# Mutating a minibinder against a bacterial RelE/ParE family toxin

The target is a bacterial type II toxin-antitoxin system RelE/ParE family toxin.

Target sequence: MRYEVVITRSAERELKSLSVAVAQRIGDRLRALANGQHPGQARRLKGSANFRLRVGDYRVIYTVEDQSRRVTILAIGHRRDVYKDR

Starting binder sequence: EIKKKEIYFPDGAKLLIFFEDKEDKPFIMFFVSLKYEDKIKEALKKYEKYDILFLKSESGYIIVMISAPSKEEFKSLKEEIIEILKAIAEEQ

Predicted complex (target, then binder):
Amino acid sequence: MRYEVVITRSAERELKSLSVAVAQRIGDRLRALANGQHPGQARRLKGSANFRLRVGDYRVIYTVEDQSRRVTILAIGHRRDVYKDR
Amino acid sequence: EIKKKEIYFPDGAKLLIFFEDKEDKPFIMFFVSLKYEDKIKEALKKYEKYDILFLKSESGYIIVMISAPSKEEFKSLKEEIIEILKAIAEEQ
Repeated sequence: MRYEVVITRSAERELKSLSVAVAQRIGDRLRALANGQHPGQARRLKGSANFRLRVGDYRVIYTVEDQSRRVTILAIGHRRDVYKDR
Repeated sequence: EIKKKEIYFPDGAKLLIFFEDKEDKPFIMFFVSLKYEDKIKEALKKYEKYDILFLKSESGYIIVMISAPSKEEFKSLKEEIIEILKAIAEEQ
């Protein structure tokens, strides 16, 4: 079962700026999400429907809406820039 | 270090070509206006075995990410994507 993957403007900007290796690894994780699979490194953030996936020094924040079969990539950021998740 | 090639098209479409020497899995990412979503998906049907990822962007673009299984298949894929993006740009 496939999911539609949507990406925010800010996450798109970050994706464009990534190194080759990081972009490819994030792409592999997003591809799994599009196929309805949960990556092993994903975990749910406290008190929210948001998930966090770690890829090297980067984090991907996303939501999954099973009813509409949609994944929304809310943010991609370097770990030094995401202290609000601590 | 893997080389990153950027090709720009008159309509604002952008193709990023990536190679990862140690992985032997060539990687392409390209951006095109969402109004061409159906045209892009139709043109890439013969490559559906490659696990193509389509991302809809709030900025009005579709982002397409593709990994080819070999360098030979990557060459064919790259040439086809360039021709597709050229054809789209000619519609402007």

All structures and outcomes described here are computed predictions, with no affinity measurements behind them.

## Round 1: Phe19Met/Ser67His

The binder mutations Phe19Met/Ser67His are predicted to be harmless but bring no gain, so the starting design is kept. Met19 gives up a faint contact with target Val20. On strand 5, where serine only grazed the target helix, His67 rests against target Gln24 and hydrogen bonds to target Arg31.

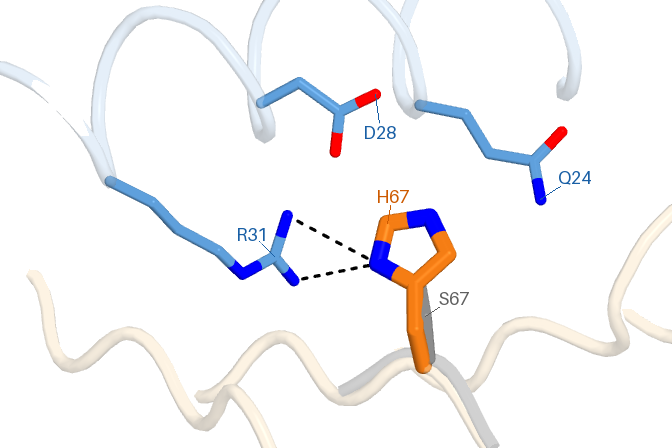
Ser67His beside target Gln24, Asp28 and Arg31, with the old side chain in gray, the new one in orange and target residues in blue. Here and below, any dashes link polar atoms that lie close in one sampled model; the discussion ignores those that don't recur across predictions.

## Round 2: Leu15Ser/Tyr61Trp

Leu15Ser/Tyr61Trp is predicted to be helpful and becomes the best design so far. Binder position 15 has no lasting target contact either way, and Trp61 only brushes target Glu12, so direct contacts explain little. Elsewhere, binder Glu20 replaces Phe18 against target Val20, and binder Lys22 and Lys25 gain polar links to target Gln24 and Asp28, respectively.

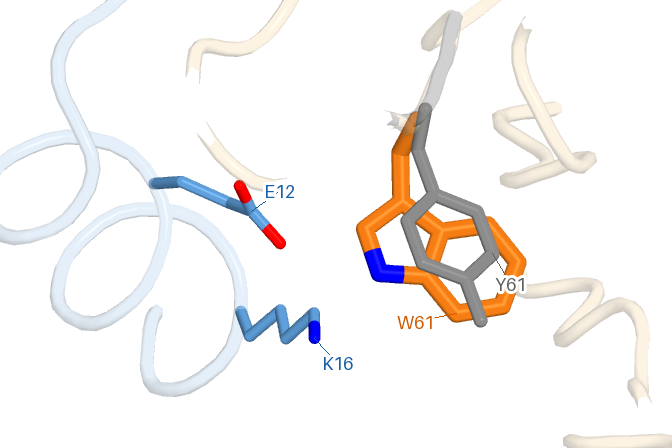
Tyr61Trp with target Glu12 and Lys16.

## Round 3: Leu53Met/Ile63Thr

Leu53Met/Ile63Thr is predicted to be very harmful and is discarded. On strand 4, Met53 keeps the leucine's contacts with target Leu30 and Arg31 but trades target Gly27 for Val5. On strand 5, Ile63 lightly touched target Ile7, Glu12 and Leu15, whereas Thr63 grazes only the last. A smaller, polar side chain may suit this largely hydrophobic patch poorly, although either mutation could be responsible.

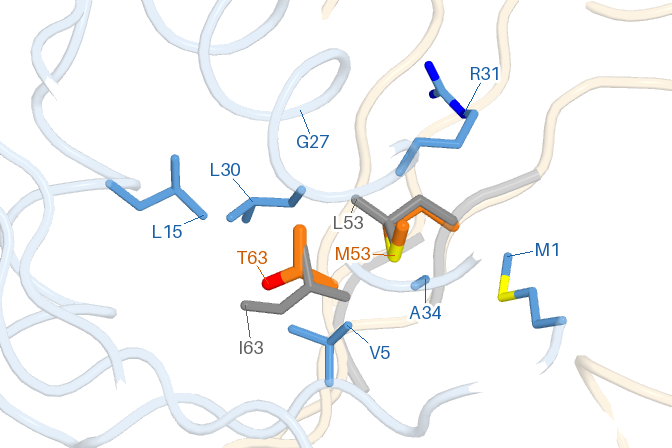
Leu53Met/Ile63Thr among target Val5, Leu15, Gly27, Leu30 and Arg31.

## Round 4: Glu20Leu/Ser67Trp

The prediction for Glu20Leu/Ser67Trp is that it is helpful, and both mutations join the best design so far. On strand 2, Leu20 extends the glutamate's contact with target Val20 to Ala21 and Gln24. Ser67 offered a hydrogen bond to target Gln24, while Trp67 lies across target Gln24, Gly27, Asp28 and Arg31 and hydrogen bonds to Asp28. Glycine's lack of a side chain plausibly leaves room for the broad indole ring, but the credit cannot be divided between the mutations.

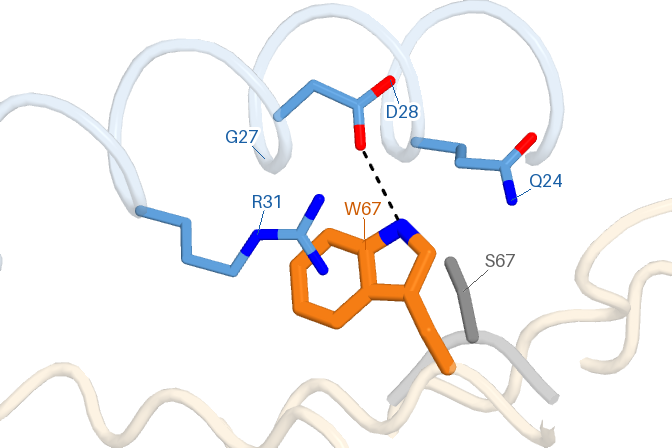
Ser67Trp against target Gln24, Gly27, Asp28 and Arg31.

## Round 5: Lys4Glu/Lys56Arg

Lys4Glu/Lys56Arg is predicted to be harmless, with no advantage, and is not retained. Binder position 4 forms no persistent target contact with either charge. On strand 4, Arg56 preserves the lysine's salt bridge to target Glu4 and its backbone hydrogen bonds to target Val5 and Ile7, as might be expected of another long, positive side chain.

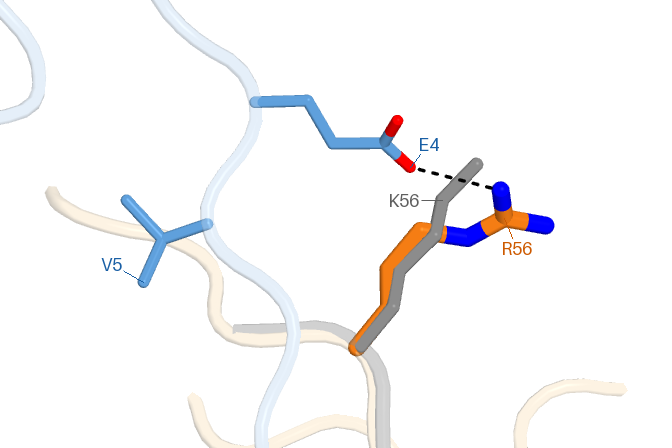
Lys56Arg beside target Glu4 and Val5.

## Round 6: Asp51Pro/Lys56Arg

Asp51Pro/Lys56Arg is also predicted to be harmless, and the best design so far stands. Arg56 again reproduces the lysine's interactions. On strand 4, Pro51 loses the aspartate's salt bridge to target Arg31 but still sits against that residue, suggesting that the charge pair is dispensable.

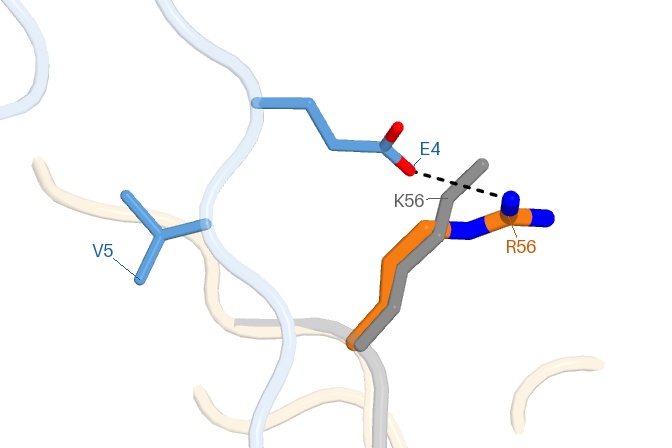
Lys56Arg with target Glu4 and Val5.

## Round 7: Asp51Pro/Phe54Tyr

With Asp51Pro/Phe54Tyr the predicted effect is neutral, and neither is carried forward. Pro51 once more keeps the contact with target Arg31 without a salt bridge. Tyr54, like the phenylalanine, only skims target Val5, so its added hydroxyl appears to contribute little.

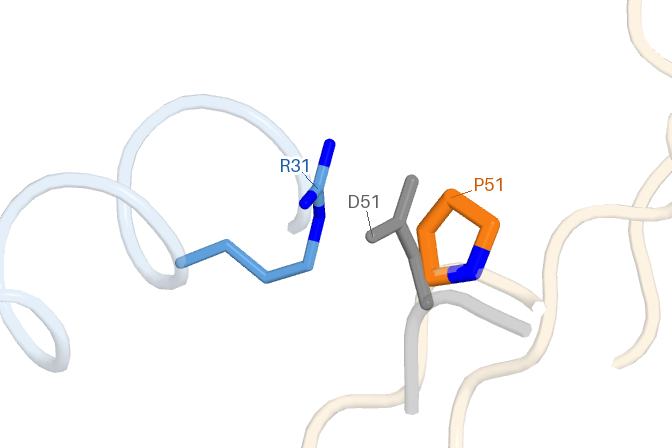
Asp51Pro next to target Arg31.

## Round 8: Glu6Lys/Ser33Lys

Glu6Lys/Ser33Lys is predicted to be harmless and leaves the best design so far unchanged. Neither binder position, on strands 1 and 3, engages the target consistently before or after, which probably explains why the added positive charge is tolerated.

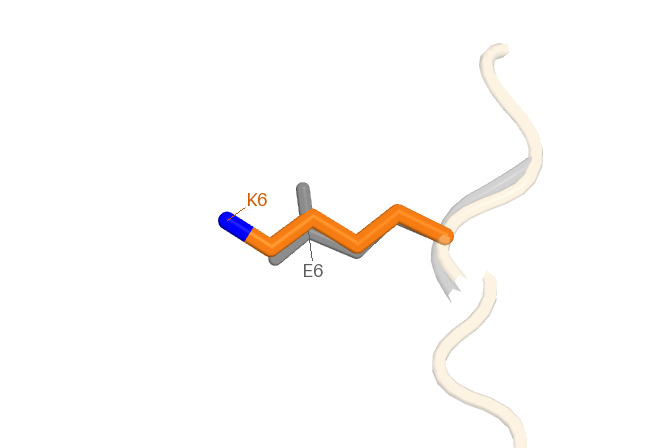
Glu6Lys, with no target residue close enough to be drawn.

## Round 9: Leu20Gly/Pro26Gly

The glycine pair Leu20Gly/Pro26Gly is predicted to be harmless, though it is not adopted. Gly20 keeps only a trace of the leucine's contact with target Val20 and Gln24, and Gly26 loses the loop proline's slight touch on target Gln24. New contacts, including binder Lys4 with target Val20 and binder Phe31 with target Leu15, may compensate. Leu20 therefore seems not to be essential.

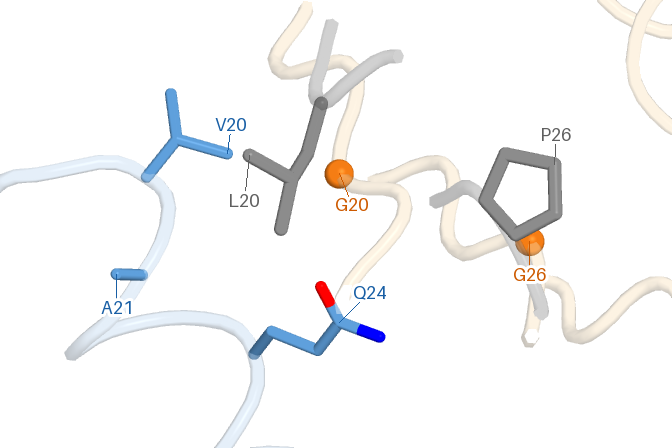
Leu20Gly/Pro26Gly near target Val20, Ala21 and Gln24.

## Round 10: Leu20Lys/Ile63Thr

Leu20Lys/Ile63Thr is predicted to be strongly harmful and is rejected. Lys20 still lies against target Val20 and Ala21 and now hydrogen bonds to target Gln24. Ile63, by this stage settled against target Ile7 and Leu15, gives way to a threonine that merely grazes target Glu12 and Leu15. Both designs containing Thr63 fare badly, which points to lost hydrophobic packing there, although the mutation is never tested alone.

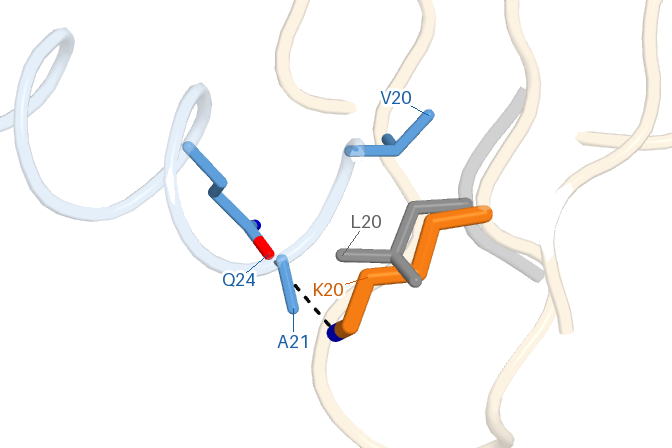
Leu20Lys with target Val20, Ala21 and Gln24.

## Round 11: Phe27Leu/Leu55Tyr

A very harmful effect is predicted for Phe27Leu/Leu55Tyr, which is dropped. On strand 3, Phe27 covered target Val20, Ala23 and Gln24, but the smaller leucine reaches only Gln24. On strand 4, Tyr55 meets the same target residues as leucine: Val5, Ile7 and Leu30. Reduced coverage of the helix could account for the result, as could a bulky ring crowding this aliphatic patch.

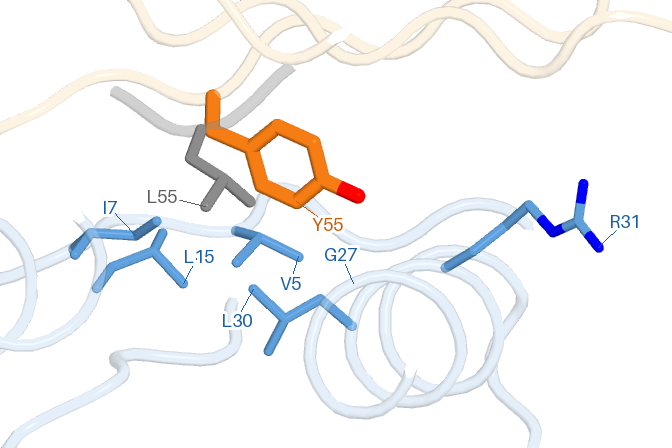
Leu55Tyr among target Val5, Ile7, Leu15 and Leu30.

## Round 12: Phe19Ile/Leu55Phe

Phe19Ile/Leu55Phe is predicted to be harmful and is not kept. Binder position 19 remains marginal to target Val20. Phe55 adds target Leu15 to the leucine's contacts, yet binder Lys22 and Lys25 lose their hydrogen bonds to target Gln24. Together with the tyrosine result, this suggests that an aromatic ring at 55 is too large and shifts the binder along the interface.

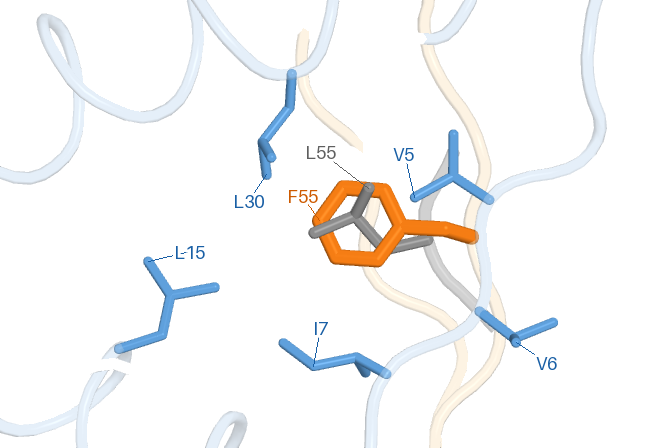
Leu55Phe among target Val5, Ile7, Leu15 and Leu30.

## Round 13: Leu16Lys/Leu20Thr

The strand 2 mutations Leu16Lys/Leu20Thr are predicted to be harmful, so both leucines stay. Binder Leu16 rested against target Lys16, whereas its lysine replacement makes no lasting contact, possibly because like charges repel. Thr20 retains target Val20 but loses Ala21 and Gln24. Since glycine is tolerated at 20 in round 9, smaller size there is unlikely to be the whole explanation.

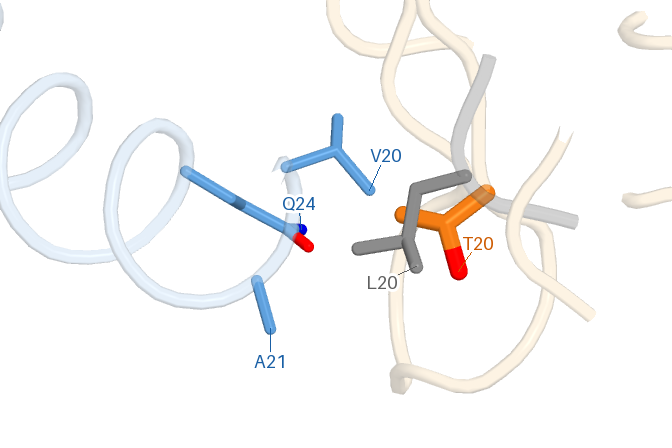
Leu20Thr near target Val20, Ala21 and Gln24.

## Round 14: Lys56Arg/Glu58Asn

Lys56Arg/Glu58Asn is predicted to be harmless without improving on the best design so far, which is retained. Arg56 maintains the salt bridge to target Glu4. In the loop after strand 4, Asn58 keeps the glutamate's backbone pairing with target Ile7 and contact with target Thr8, and its extra hydrogen bond to the backbone of target Arg9 brings no evident benefit.

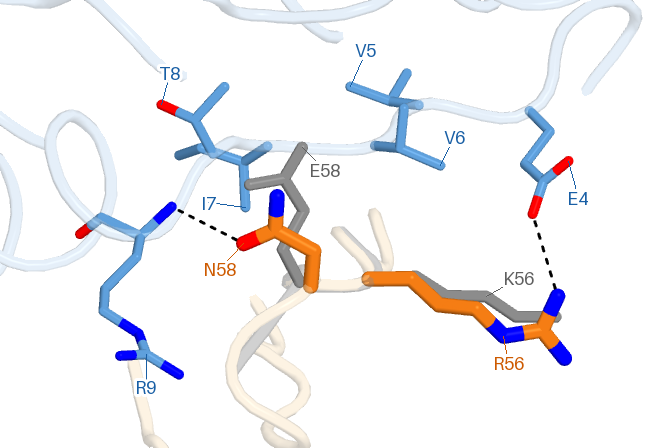
Lys56Arg/Glu58Asn along target Glu4 to Arg9.

## Round 15: Leu20Ile/Ser57Met

Leu20Ile/Ser57Met is predicted to be severely harmful and is set aside. Ile20 touches target Gln24 but no longer Val20 or Ala21, and binder Phe27 loses target Val20 and Ala23. On strand 4, Met57 presses against target Ile7 and Glu12 in place of the serine's hydrogen bond to Glu12. That site may require a small polar residue, although the branched isoleucine could also be at fault.

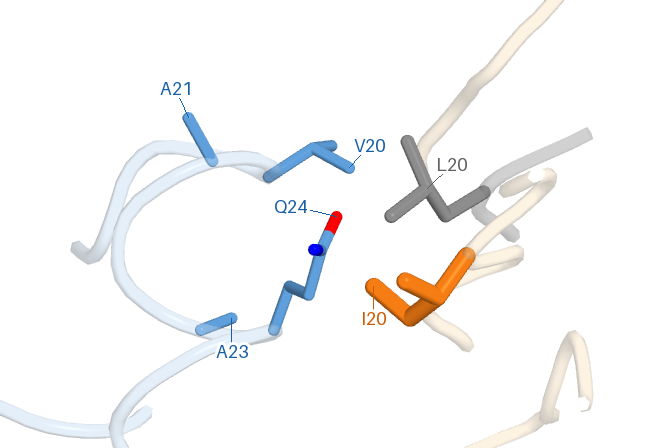
Leu20Ile near target Val20, Ala21, Ala23 and Gln24.

## Round 16: Asp51Gly/Glu79Lys

For Asp51Gly/Glu79Lys the prediction is a harmful effect, and the pair is discarded. Gly51 loses the salt bridge and most of the contact with target Arg31, while position 79, on binder helix 2, stays out of steady contact. Because proline is tolerated at 51, lost packing or added backbone flexibility is a likelier cause than lost charge. An indirect effect of Lys79 remains possible.

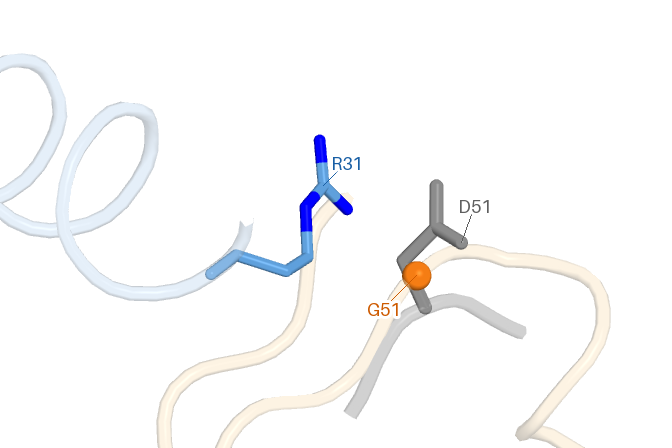
Asp51Gly next to target Arg31.

## Round 17: Ser15Gly/Phe18Ala

Ser15Gly/Phe18Ala is predicted to be harmful and is not carried forward. Binder position 15 still has no sustained target contact, and Ala18 meets target Val20 as the phenylalanine did. However, binder Leu16, Leu20 and Phe27 each lose a contact with the target. Removing a ring and introducing a flexible glycine may loosen strand 2 and its neighbours.

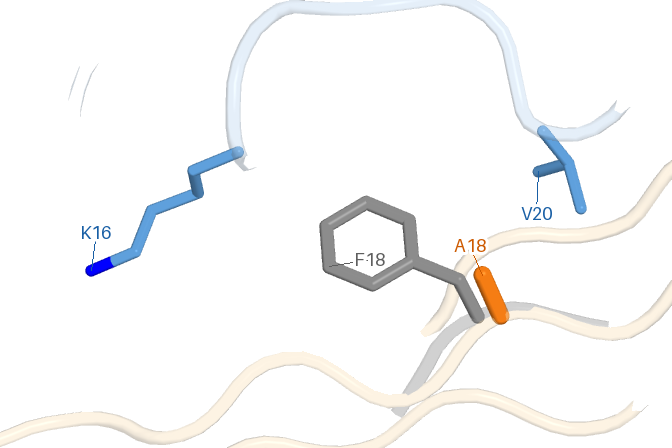
Phe18Ala with target Lys16 and Val20.

## Round 18: Phe31Gln/Lys56Ala

Phe31Gln/Lys56Ala is likewise predicted to be harmful and is rejected. On strand 3, Gln31 hydrogen bonds to target Lys16, where the phenylalanine offered a nonpolar surface. Ala56 keeps the backbone pairing with target Val5 and Ile7 but cannot form the salt bridge to target Glu4. The tolerance of arginine fits a role for positive charge at 56, though the lost ring may matter as much.

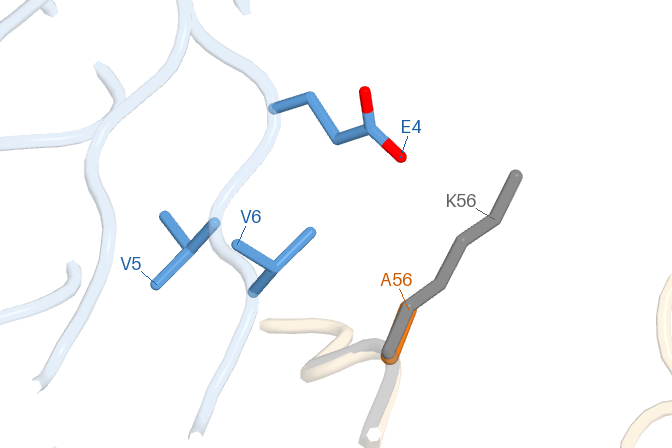
Lys56Ala beside target Glu4, Val5 and Val6.

## Round 19: Lys25Arg/Glu58Tyr

Lys25Arg/Glu58Tyr is predicted to be harmless, with no gain, and is not adopted. The loop residue Arg25 keeps the backbone hydrogen bond to target Gln24 and exchanges an unfavourable proximity to target Arg31 for a salt bridge with target Asp28. Tyr58 preserves the contacts with target Ile7 and Thr8, suggesting that this position acts mainly through its backbone.

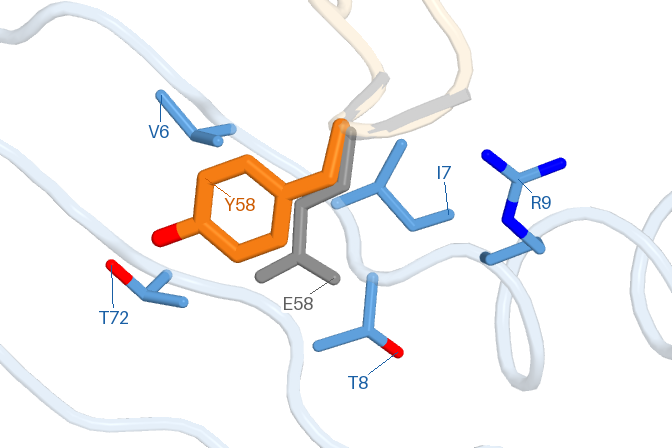
Glu58Tyr near target Val6, Ile7, Thr8 and Arg9.

## The final design and what the target favors

The best design overall comes from round 4 and carries Leu15Ser/Glu20Leu/Tyr61Trp/Ser67Trp. It is predicted to be a large improvement on the start, and its interface is modelled with confidence.

Final binder sequence: EIKKKEIYFPDGAKSLIFFLDKEDKPFIMFFVSLKYEDKIKEALKKYEKYDILFLKSESGWIIVMIWAPSKEEFKSLKEEIIEILKAIAEEQ

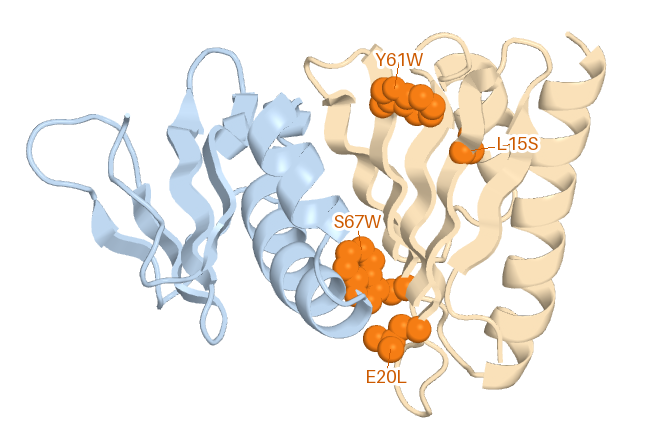
The final complex, with the target in pale blue, the binder in pale orange and side chains that differ from the start as orange spheres.

The predictions favor a binder that pairs with the target's strand while covering the neighbouring helical surface, although paired mutations make each assignment an inference. Binder positions 56 and 58 supply backbone hydrogen bonds to target Val5 and Ile7. Lysine or arginine suits 56, opposite target Glu4, whereas 58 accepts varied side chains. Small, polar serines at 57 and 59 hydrogen bond to target Glu12.

Aliphatic side chains are favored at binder positions 53, 55 and 63, against target Val5, Ile7, Leu15 and Leu30, with Met29 and Met65 adding nonpolar contact. Over the helical surface, the preferred design places binder Leu16 and Phe31 against target Lys16, binder Phe18, Leu20 and Phe27 around target Val20, and binder Trp67 across target Gly27 and Asp28. Aspartate or proline serves at 51, beside target Arg31.

The predictions argue most consistently against threonine at binder position 63 and aromatic rings at 55. Less certainly, they disfavor methionine at 57, lysine at 16, glycine at 51, alanine at 56 and loss of the rings at 18, 27 and 31. Extra hydrogen bonds or salt bridges at the periphery bring no reliable predicted gain.